Editing a nanobody against acylphosphatase

The target was acylphosphatase: MEGMTTVTRVHAVVSGTVQGVGFRYWTARKADGLDLVGYARNLWDGTVEVEAEGPSVAVDSLMACLRTGPPSATVTDVSLRSVVPHGDADGFAILH

The starting nanobody, numbered sequentially along its chain, was: EVQLVESGGGLVQPGGSLRLSCAASGFNSGDYSNIGWVRRAPGKGEELVAYLNERRNSTWYADSVKGRFTISADISKNTAYLQMNSLRVEDTAVYYCARFKLSRGSASLATYWGQGTLVTVSS

Folding the sequences together gives this model.
Amino acid sequence: MEGMTTVTRVHAVVSGTVQGVGFRYWTARKADGLDLVGYARNLWDGTVEVEAEGPSVAVDSLMACLRTGPPSATVTDVSLRSVVPHGDADGFAILH
Amino acid sequence: EVQLVESGGGLVQPGGSLRLSCAASGFNSGDYSNIGWVRRAPGKGEELVAYLNERRNSTWYADSVKGRFTISADISKNTAYLQMNSLRVEDTAVYYCARFKLSRGSASLATYWGQGTLVTVSS
Repeated sequence: MEGMTTVTRVHAVVSGTVQGVGFRYWTARKADGLDLVGYARNLWDGTVEVEAEGPSVAVDSLMACLRTGPPSATVTDVSLRSVVPHGDADGFAILH
Repeated sequence: EVQLVESGGGLVQPGGSLRLSCAASGFNSGDYSNIGWVRRAPGKGEELVAYLNERRNSTWYADSVKGRFTISADISKNTAYLQMNSLRVEDTAVYYCARFKLSRGSASLATYWGQGTLVTVSS
């Protein structure tokens, strides 16, 4: 079975006790292991914003991991939406 | 033309082991060194269970299989493997090998899938 698949990009907002607990670093390590591009960023409202781009099965795997987070975090909600892929290939960044 | 052929599936009792293979042909290495195993259980969607970036020698596993499954590859044979240990009934699925290209400076992906190999875990 062969073919081309479309790259997907998903925007996530993670709520809970998710800042100051290593969430962005943990997310970046997961994304790096899946070769996803995108970023993780703390928002002023206490949430963490994550965008990830790559094959849909890999993006979905990362988004599922966000519902758990690292042991020090408490995740209460993950809000997801699909966005247009950017086509950037600079890896997965932690933004401040 | 790239072809991926999975083999090694079958019927096994819970707690047993299987080794899946994924042989590639028509494949120039380097551009497609990112390897995944994806499964589809009856009535369910696709789940990536293991992923290997061969150039970086890095692996990723879904939490549902971590510690039980091991992905590997033999570049000289253009073959990827999934060693599945301590199998459970919920591992029953068709397993597909996939190869991915994430081009530098491009969102273009060439994803190739095999035809799948059935793994049934049942007592």

All structures, and whether each edit helped or hurt binding, were predicted by computation and never checked by experiment.

Trial 1 made the binder edits R56->T/G105->A/A107->G/T111->V. In CDR2, R56 had formed salt bridges with target D32 and D35. In CDR3, G105 and A107 had grazed target G87, while T111 had rested on target T5 and shared a backbone hydrogen bond with G3. The variant scored about level with the starting design, which remained the template, meaning the best design so far. The pose shifted, and of the edited residues only V111 held a steady contact, with target T5. New packing elsewhere, including binder W60 on target G33, may have offset the losses.

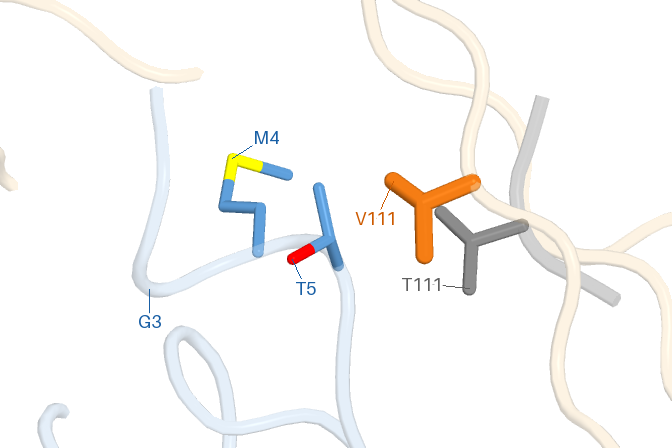
T111->V is shown near target G3, M4 and T5, with the old side chain gray, the new one orange and target residues blue. Only one of the repeated predictions is pictured each time, with dashes for its possible hydrogen bonds; some don't hold up in repeat predictions, and the text doesn't count them.

Trial 2 tested Y51->R in CDR2, where the tyrosine had lain across target G33, L34 and D35 and hydrogen-bonded to D35. The predicted effect was strongly negative. No reliable complex emerged. Although a positive charge might seem suited to an aspartate, the long, flexible arginine probably fitted this closely packed spot poorly.

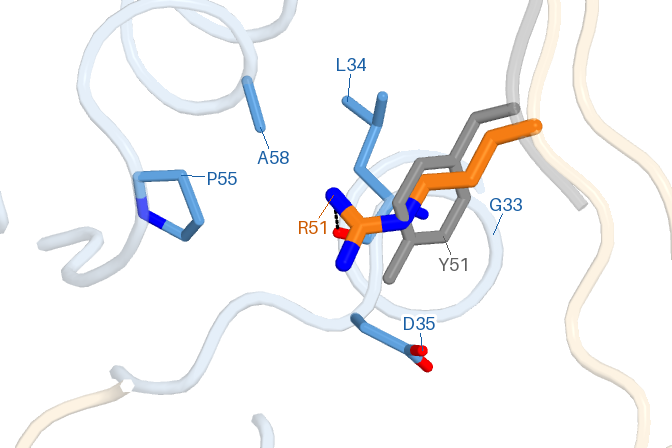
Y51->R is shown with target G33, L34 and D35.

Trial 3 combined R56->K/S106->D. Binder R56 had paired with target D32 and D35, and S106 in CDR3 had only brushed target G87. The predicted effect was neutral. K56 kept both salt bridges but lost a hydrogen bond to the target D32 backbone, and D106 found no lasting partner. Lysine apparently supplied most of what arginine had offered.

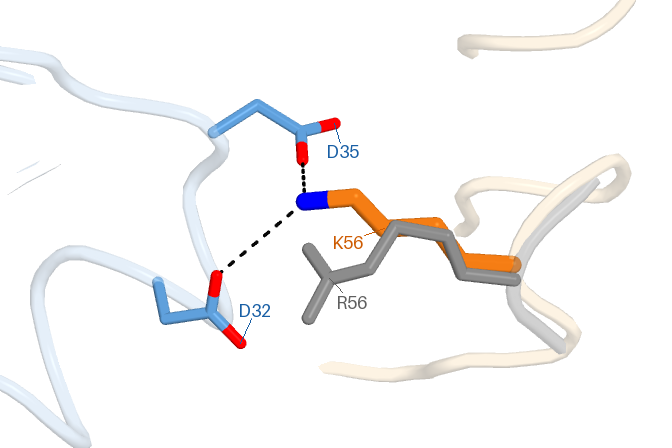
R56->K is shown with target D32 and D35.

Trial 4 introduced A107->R/A110->E in CDR3. A107 had lightly touched target V7 and G87, and A110 had been at the edge of target M4. This design scored about the same as the template. R107 settled against target G87, while E110 made no stable contact. Neither new charge formed a salt bridge, which may explain why so little changed.

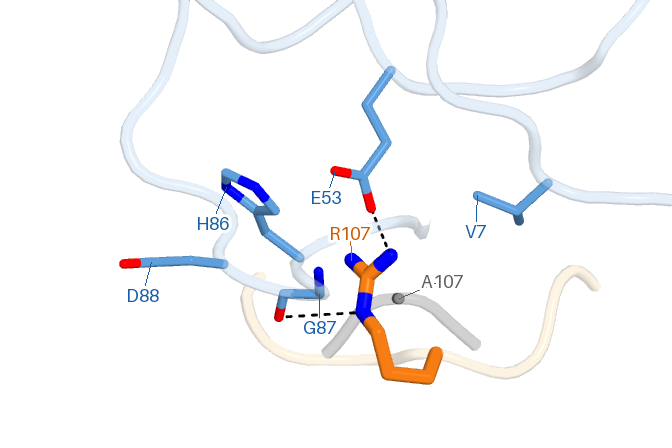
A107->R is shown with target V7, E53 and G87.

Trial 5 made the CDR3 edits S108->T/L109->W. S108 had lacked a steady partner, whereas L109 had packed against target V7 and P55. The variant scored above the template and replaced it. W109 kept both contacts and added target G54, and binder W113 came to rest on target T5, although binder R56 lost its bridge to target D35. The broad indole ring plausibly covered this largely nonpolar patch better than leucine. T108 still made no steady contact, but the two edits were never tested apart.

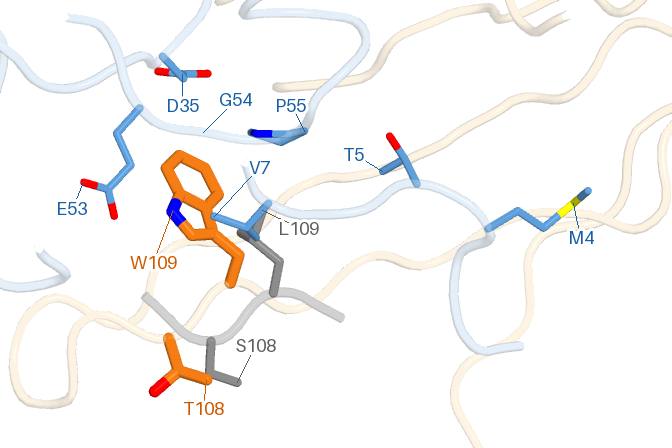
S108->T/L109->W is shown with target V7, G54 and P55.

Trial 6 tested A107->G alone. In the new template, A107 had sat against target G87. The predicted effect was negative. Glycine only skimmed that residue, and a restored bridge from binder R56 to target D35 did not compensate. Removing the methyl group probably cost packing and loosened CDR3. The same edit had been part of neutral trial 1, where there was less contact to lose.

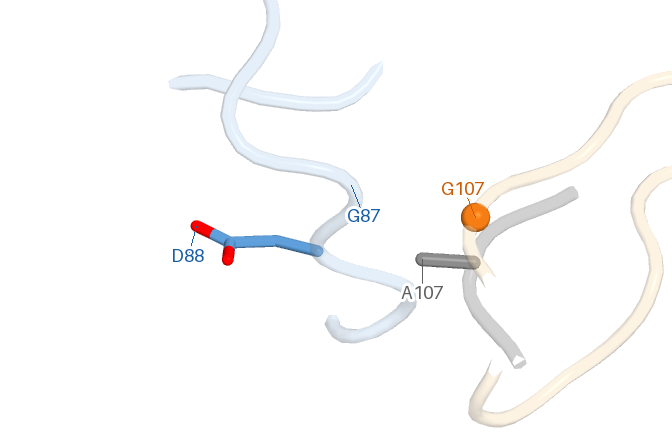
A107->G is shown with target G87 and D88.

Trial 7 brought together N34->E/F100->V/S106->K/Y112->W. In CDR1, N34 had hydrogen-bonded to target D35. In CDR3, F100 had covered target T5, P55 and V57, S106 had brushed target G87, and Y112 had no regular partner. The design scored far below the template. It could not be placed on the target with confidence. Glutamate beside an aspartate and the loss of the phenylalanine ring were both plausible causes, though neither was isolated.

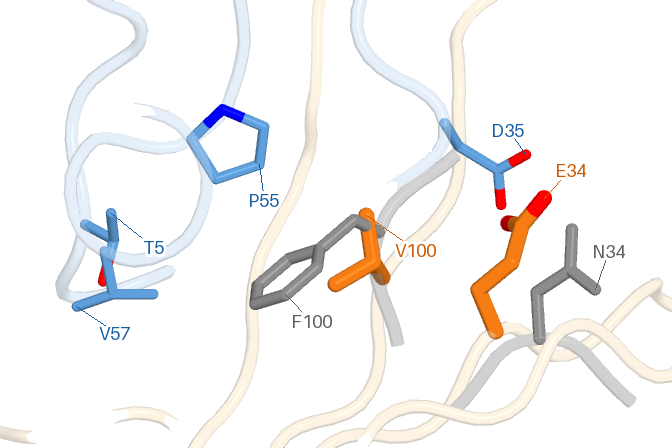
N34->E/F100->V is shown with target T5, D35, P55 and V57.

Trial 8 made the edit T111->E, at a CDR3 residue that had rested on target T5. It scored below the template. In a shifted pose, E111 touched target T6 and formed a backbone hydrogen bond with target G3. Meanwhile binder Y51 lost its hold on target D35, and binder R56 stopped packing against target D32. The longer, charged side chain seemed to move the binder at the expense of CDR2.

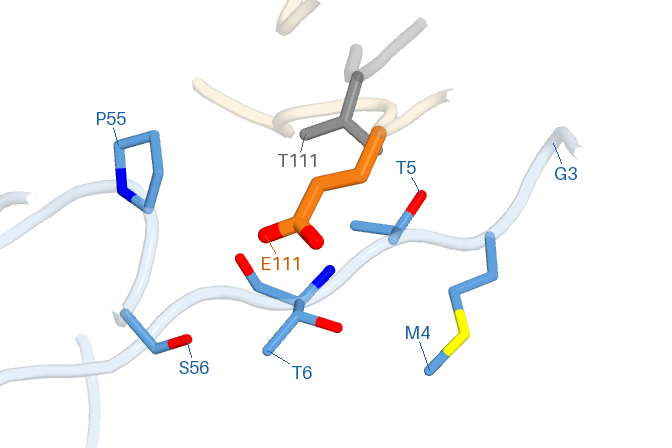
T111->E is shown with target G3, T5 and T6.

Trial 9 paired Y51->R/R56->M. Y51 had contacted target L34 and D35, and R56 had formed a salt bridge with target D32. The predicted effect was large and negative, and no trustworthy pose was found. Since arginine at binder position 51 had done the same alone in trial 2, it was the likelier cause.

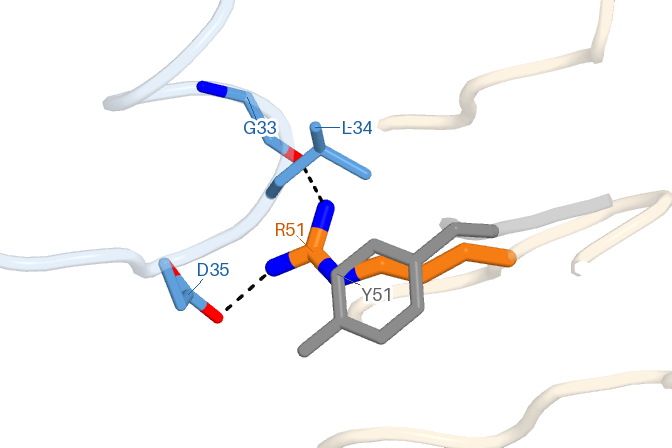
Y51->R is shown with target G33, L34 and D35.

Trial 10 tested N34->S/S106->L. N34 had hydrogen-bonded to target D35, and S106 had made glancing contact with target G87. The predicted effect was positive, and both edits entered the template. S34 kept the hydrogen bond and L106 remained peripheral, so the contacts did not explain the gain. The smaller serine may have made the same bond with less crowding.

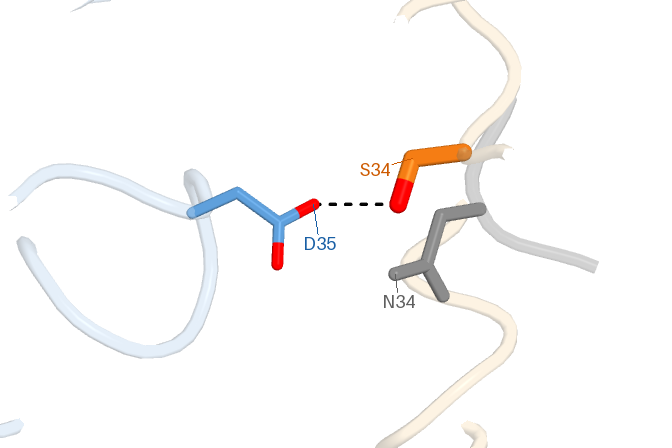
N34->S is shown with target D35.

Trial 11 applied R55->K/R56->K/S58->G/T111->L. In CDR2, R55 and R56 had formed salt bridges with target D35 and D32 respectively, and S58 had grazed target G33. T111 had leaned on target T5. The result scored below the template. K56 preserved its bridge and L111 added target P55, but K55 and G58 had no steady contacts. Losing a positive partner for target D35 may have outweighed the extra packing.

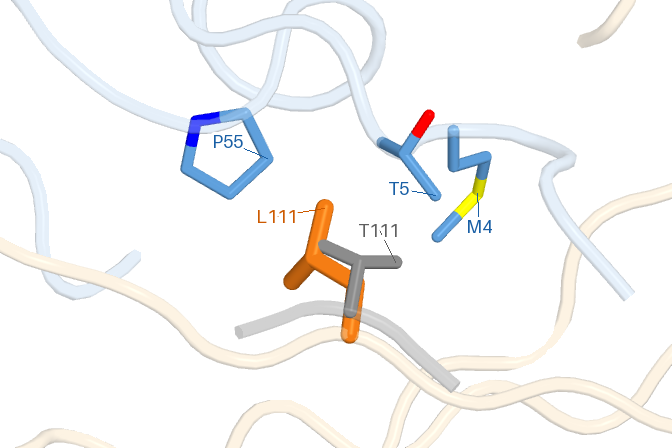
T111->L is shown with target M4, T5 and P55.

Trial 12 combined A107->R/T111->V, at residues that had packed against target G87 and T5 respectively. The predicted effect was negligible, and the template stayed. R107 moved to target V37, while V111 touched both target T5 and P55. Valine has nearly the shape of threonine, so the hydroxyl at binder position 111 appeared dispensable.

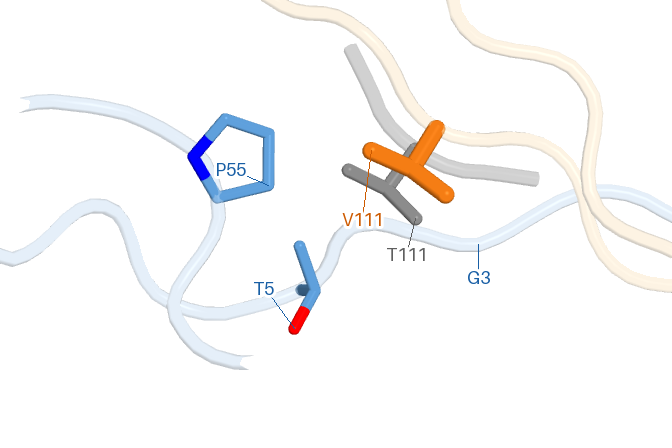
T111->V is shown with target G3, T5 and P55.

Trial 13 introduced Y51->N/R55->H/R56->H/L102->R. Y51 had spanned target G33 to D35, R55 and R56 had paired with target D35 and D32, and L102 in CDR3 had made no lasting contact. This variant scored above the template, and all four edits were carried forward.

N51 hydrogen-bonded to the backbone of target G33 and stayed against L34. H55 disengaged, H56 hydrogen-bonded to target D32, and R102 formed salt bridges with target D35 and D90. Binder S34 and N53 gave up their hydrogen bonds to target D35, while binder N53 and S58 gained bonds to target D32. Charge pairing had thus moved to CDR3, perhaps letting shorter polar side chains in CDR2 fit around the end of the target helix. The gain belonged to the edits as a group.

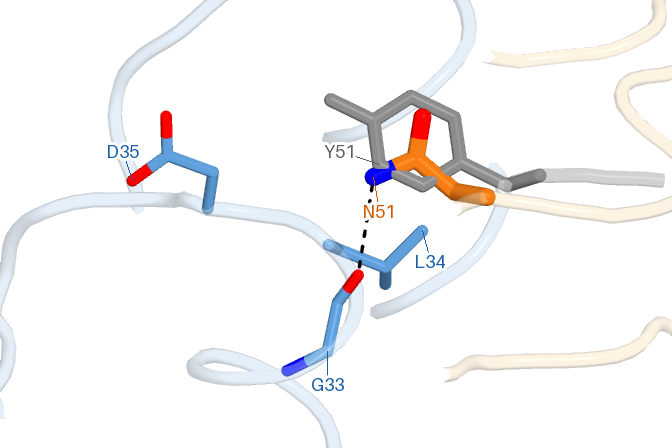
Y51->N is shown with target G33, L34 and D35.

Trial 14 tested S34->M, where the serine had by now only grazed target D35. The design scored far below the template. M34 packed against target L34 and D35, but binder N53 lost a hydrogen bond to target D32 and its packing on G33 and D35. Methionine probably crowded out its neighbour, gaining contacts of its own at the cost of more useful ones.

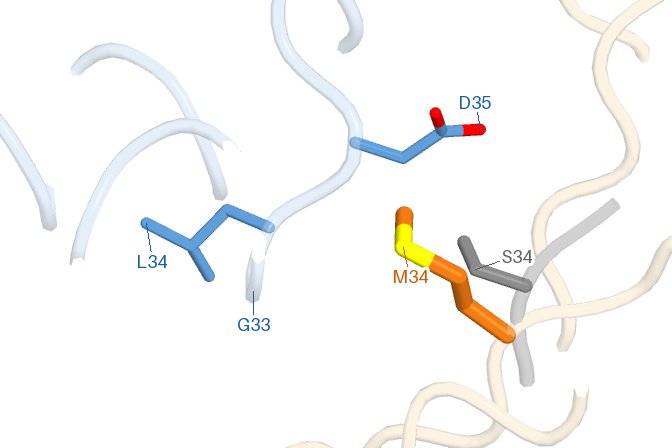
S34->M is shown with target G33, L34 and D35.

Trial 15 made the edits T59->Y/Y112->F. T59 in CDR2 had brushed target G33, and Y112 had lain against target M1. The predicted effect was neutral. Y59 stayed marginal, F112 moved to target E2, and binder N53 lost a hydrogen bond to target D32. Both edited positions probably lay on a tolerant rim of the interface.

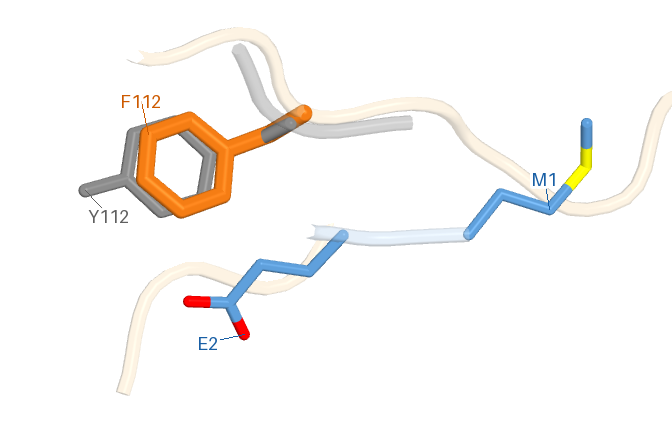
Y112->F is shown with target M1 and E2.

Trial 16 applied N51->Y/H56->T/K101->P/A107->G. N51 and H56 had hydrogen-bonded to target G33 and D32 respectively, K101 in CDR3 had no steady partner, and A107 had touched target G87. The predicted effect was strongly negative. Y51 regained its earlier contacts, but T56 and P101 held none, G107 only skimmed the target, and binder N53 and S58 lost hydrogen bonds to target D32. Disruption of that polar network was a likely cause, although proline and glycine may also have disturbed CDR3.

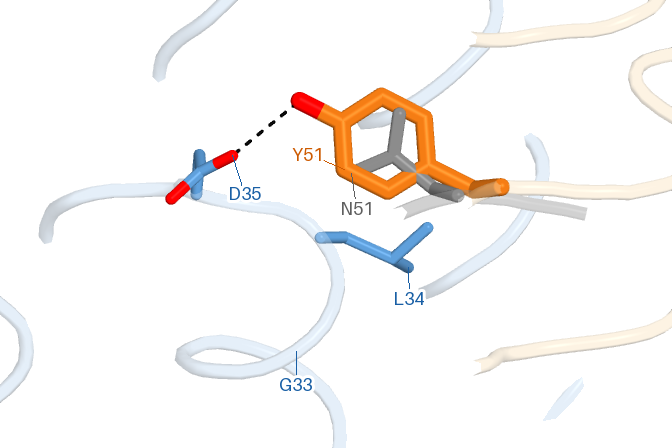
N51->Y is shown with target G33, L34 and D35.

Trial 17 combined Y32->H/S34->K/N53->W/A107->H. In CDR1, Y32 and S34 had lightly touched target D35. N53 had hydrogen-bonded to target D32 and nestled against G33 and D35, and A107 had rested on target G87. The variant scored far below the template and gave no dependable pose. Lysine and tryptophan probably overfilled the space around target D35, in keeping with the result for methionine in trial 14.

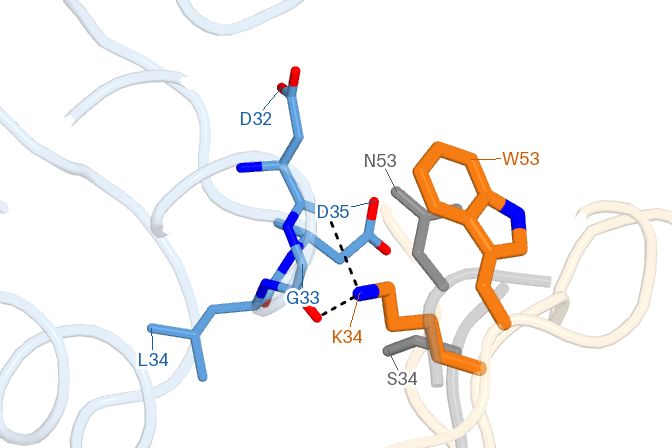
S34->K/N53->W is shown with target D32, G33, L34 and D35.

Trial 18 tested Y32->K, at a CDR1 residue that had made faint contact with target D35 and D90. The predicted effect was positive, and the variant became the template. K32 had no steady contact with the target, so no direct interaction accounted for the gain. A positive charge near two aspartates may have added attraction at longer range.

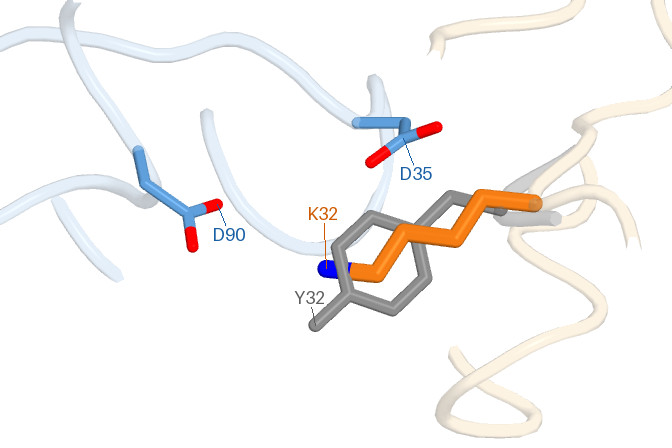
Y32->K is shown with target D35 and D90.

Trial 19 made the edit A107->H. The alanine had packed against target G87 and shared a backbone hydrogen bond with it. The design scored on a par with the template and was not kept. H107 also packed against target G87 and bonded to its backbone, and binder W113 gained a backbone bond to target M1. As with arginine earlier, there seemed to be room for a larger side chain but little to gain from one.

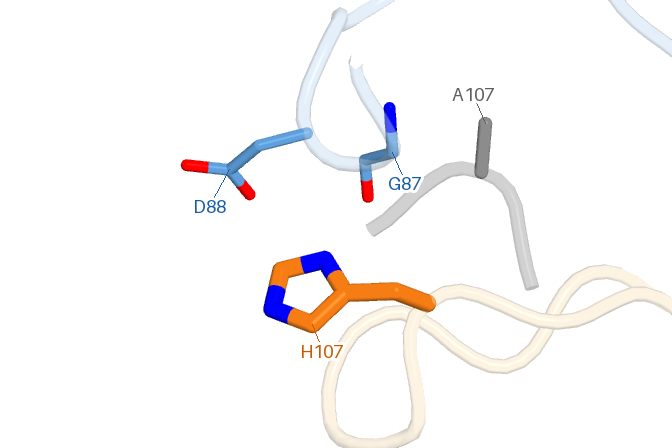
A107->H is shown with target G87 and D88, with the old binder laid onto the new pose.

The best design overall came from trial 18 and scored far above the start, with a confidently predicted interface. It carried Y32->K/N34->S/Y51->N/R55->H/R56->H/L102->R/S106->L/S108->T/L109->W.

Its sequence was: EVQLVESGGGLVQPGGSLRLSCAASGFNSGDKSSIGWVRRAPGKGEELVANLNEHHNSTWYADSVKGRFTISADISKNTAYLQMNSLRVEDTAVYYCARFKRSRGLATWATYWGQGTLVTVSS

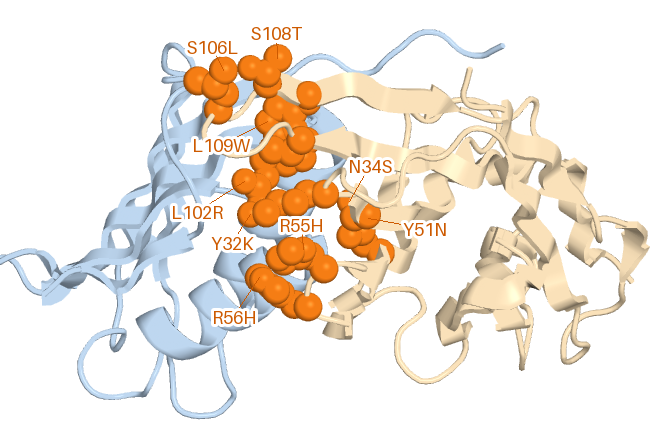
The whole final complex is shown with the target pale blue, the binder pale orange and the side chains that differ from the start as orange spheres.

The predictions favored a binder that met target D32 to D35 with compact polar side chains. Binder N51, N53, H56 and S58 supplied hydrogen bonds, several of them to the target backbone, and a small S34 appeared to leave them room. Positive charge was favored near target D35, with binder R102 forming a salt bridge and K32 perhaps acting from a distance.

Beside this polar region, the favored design used large nonpolar side chains. Binder W109 covered target V7, G54 and P55, binder F100 met target P55 and V57, and framework L48 met target V57 and A58. Binder W60 lay across target K30, G33, L34, S61 and C65, although neither it nor binder L48 was ever varied. At the edge, binder position 107 tolerated alanine or something larger, and position 111 tolerated threonine or valine against target T5.

Among single edits to the binder, the predictions disfavored arginine at 51, methionine at 34, glutamate at 111 and glycine at 107 once alanine packed there. Combined edits also cautioned, less directly, against long charged residues at 34, a bulky ring at 53 and a smaller side chain at 100. Added contacts were not favored when they came at the cost of the CDR2 hold on target D32 to D35.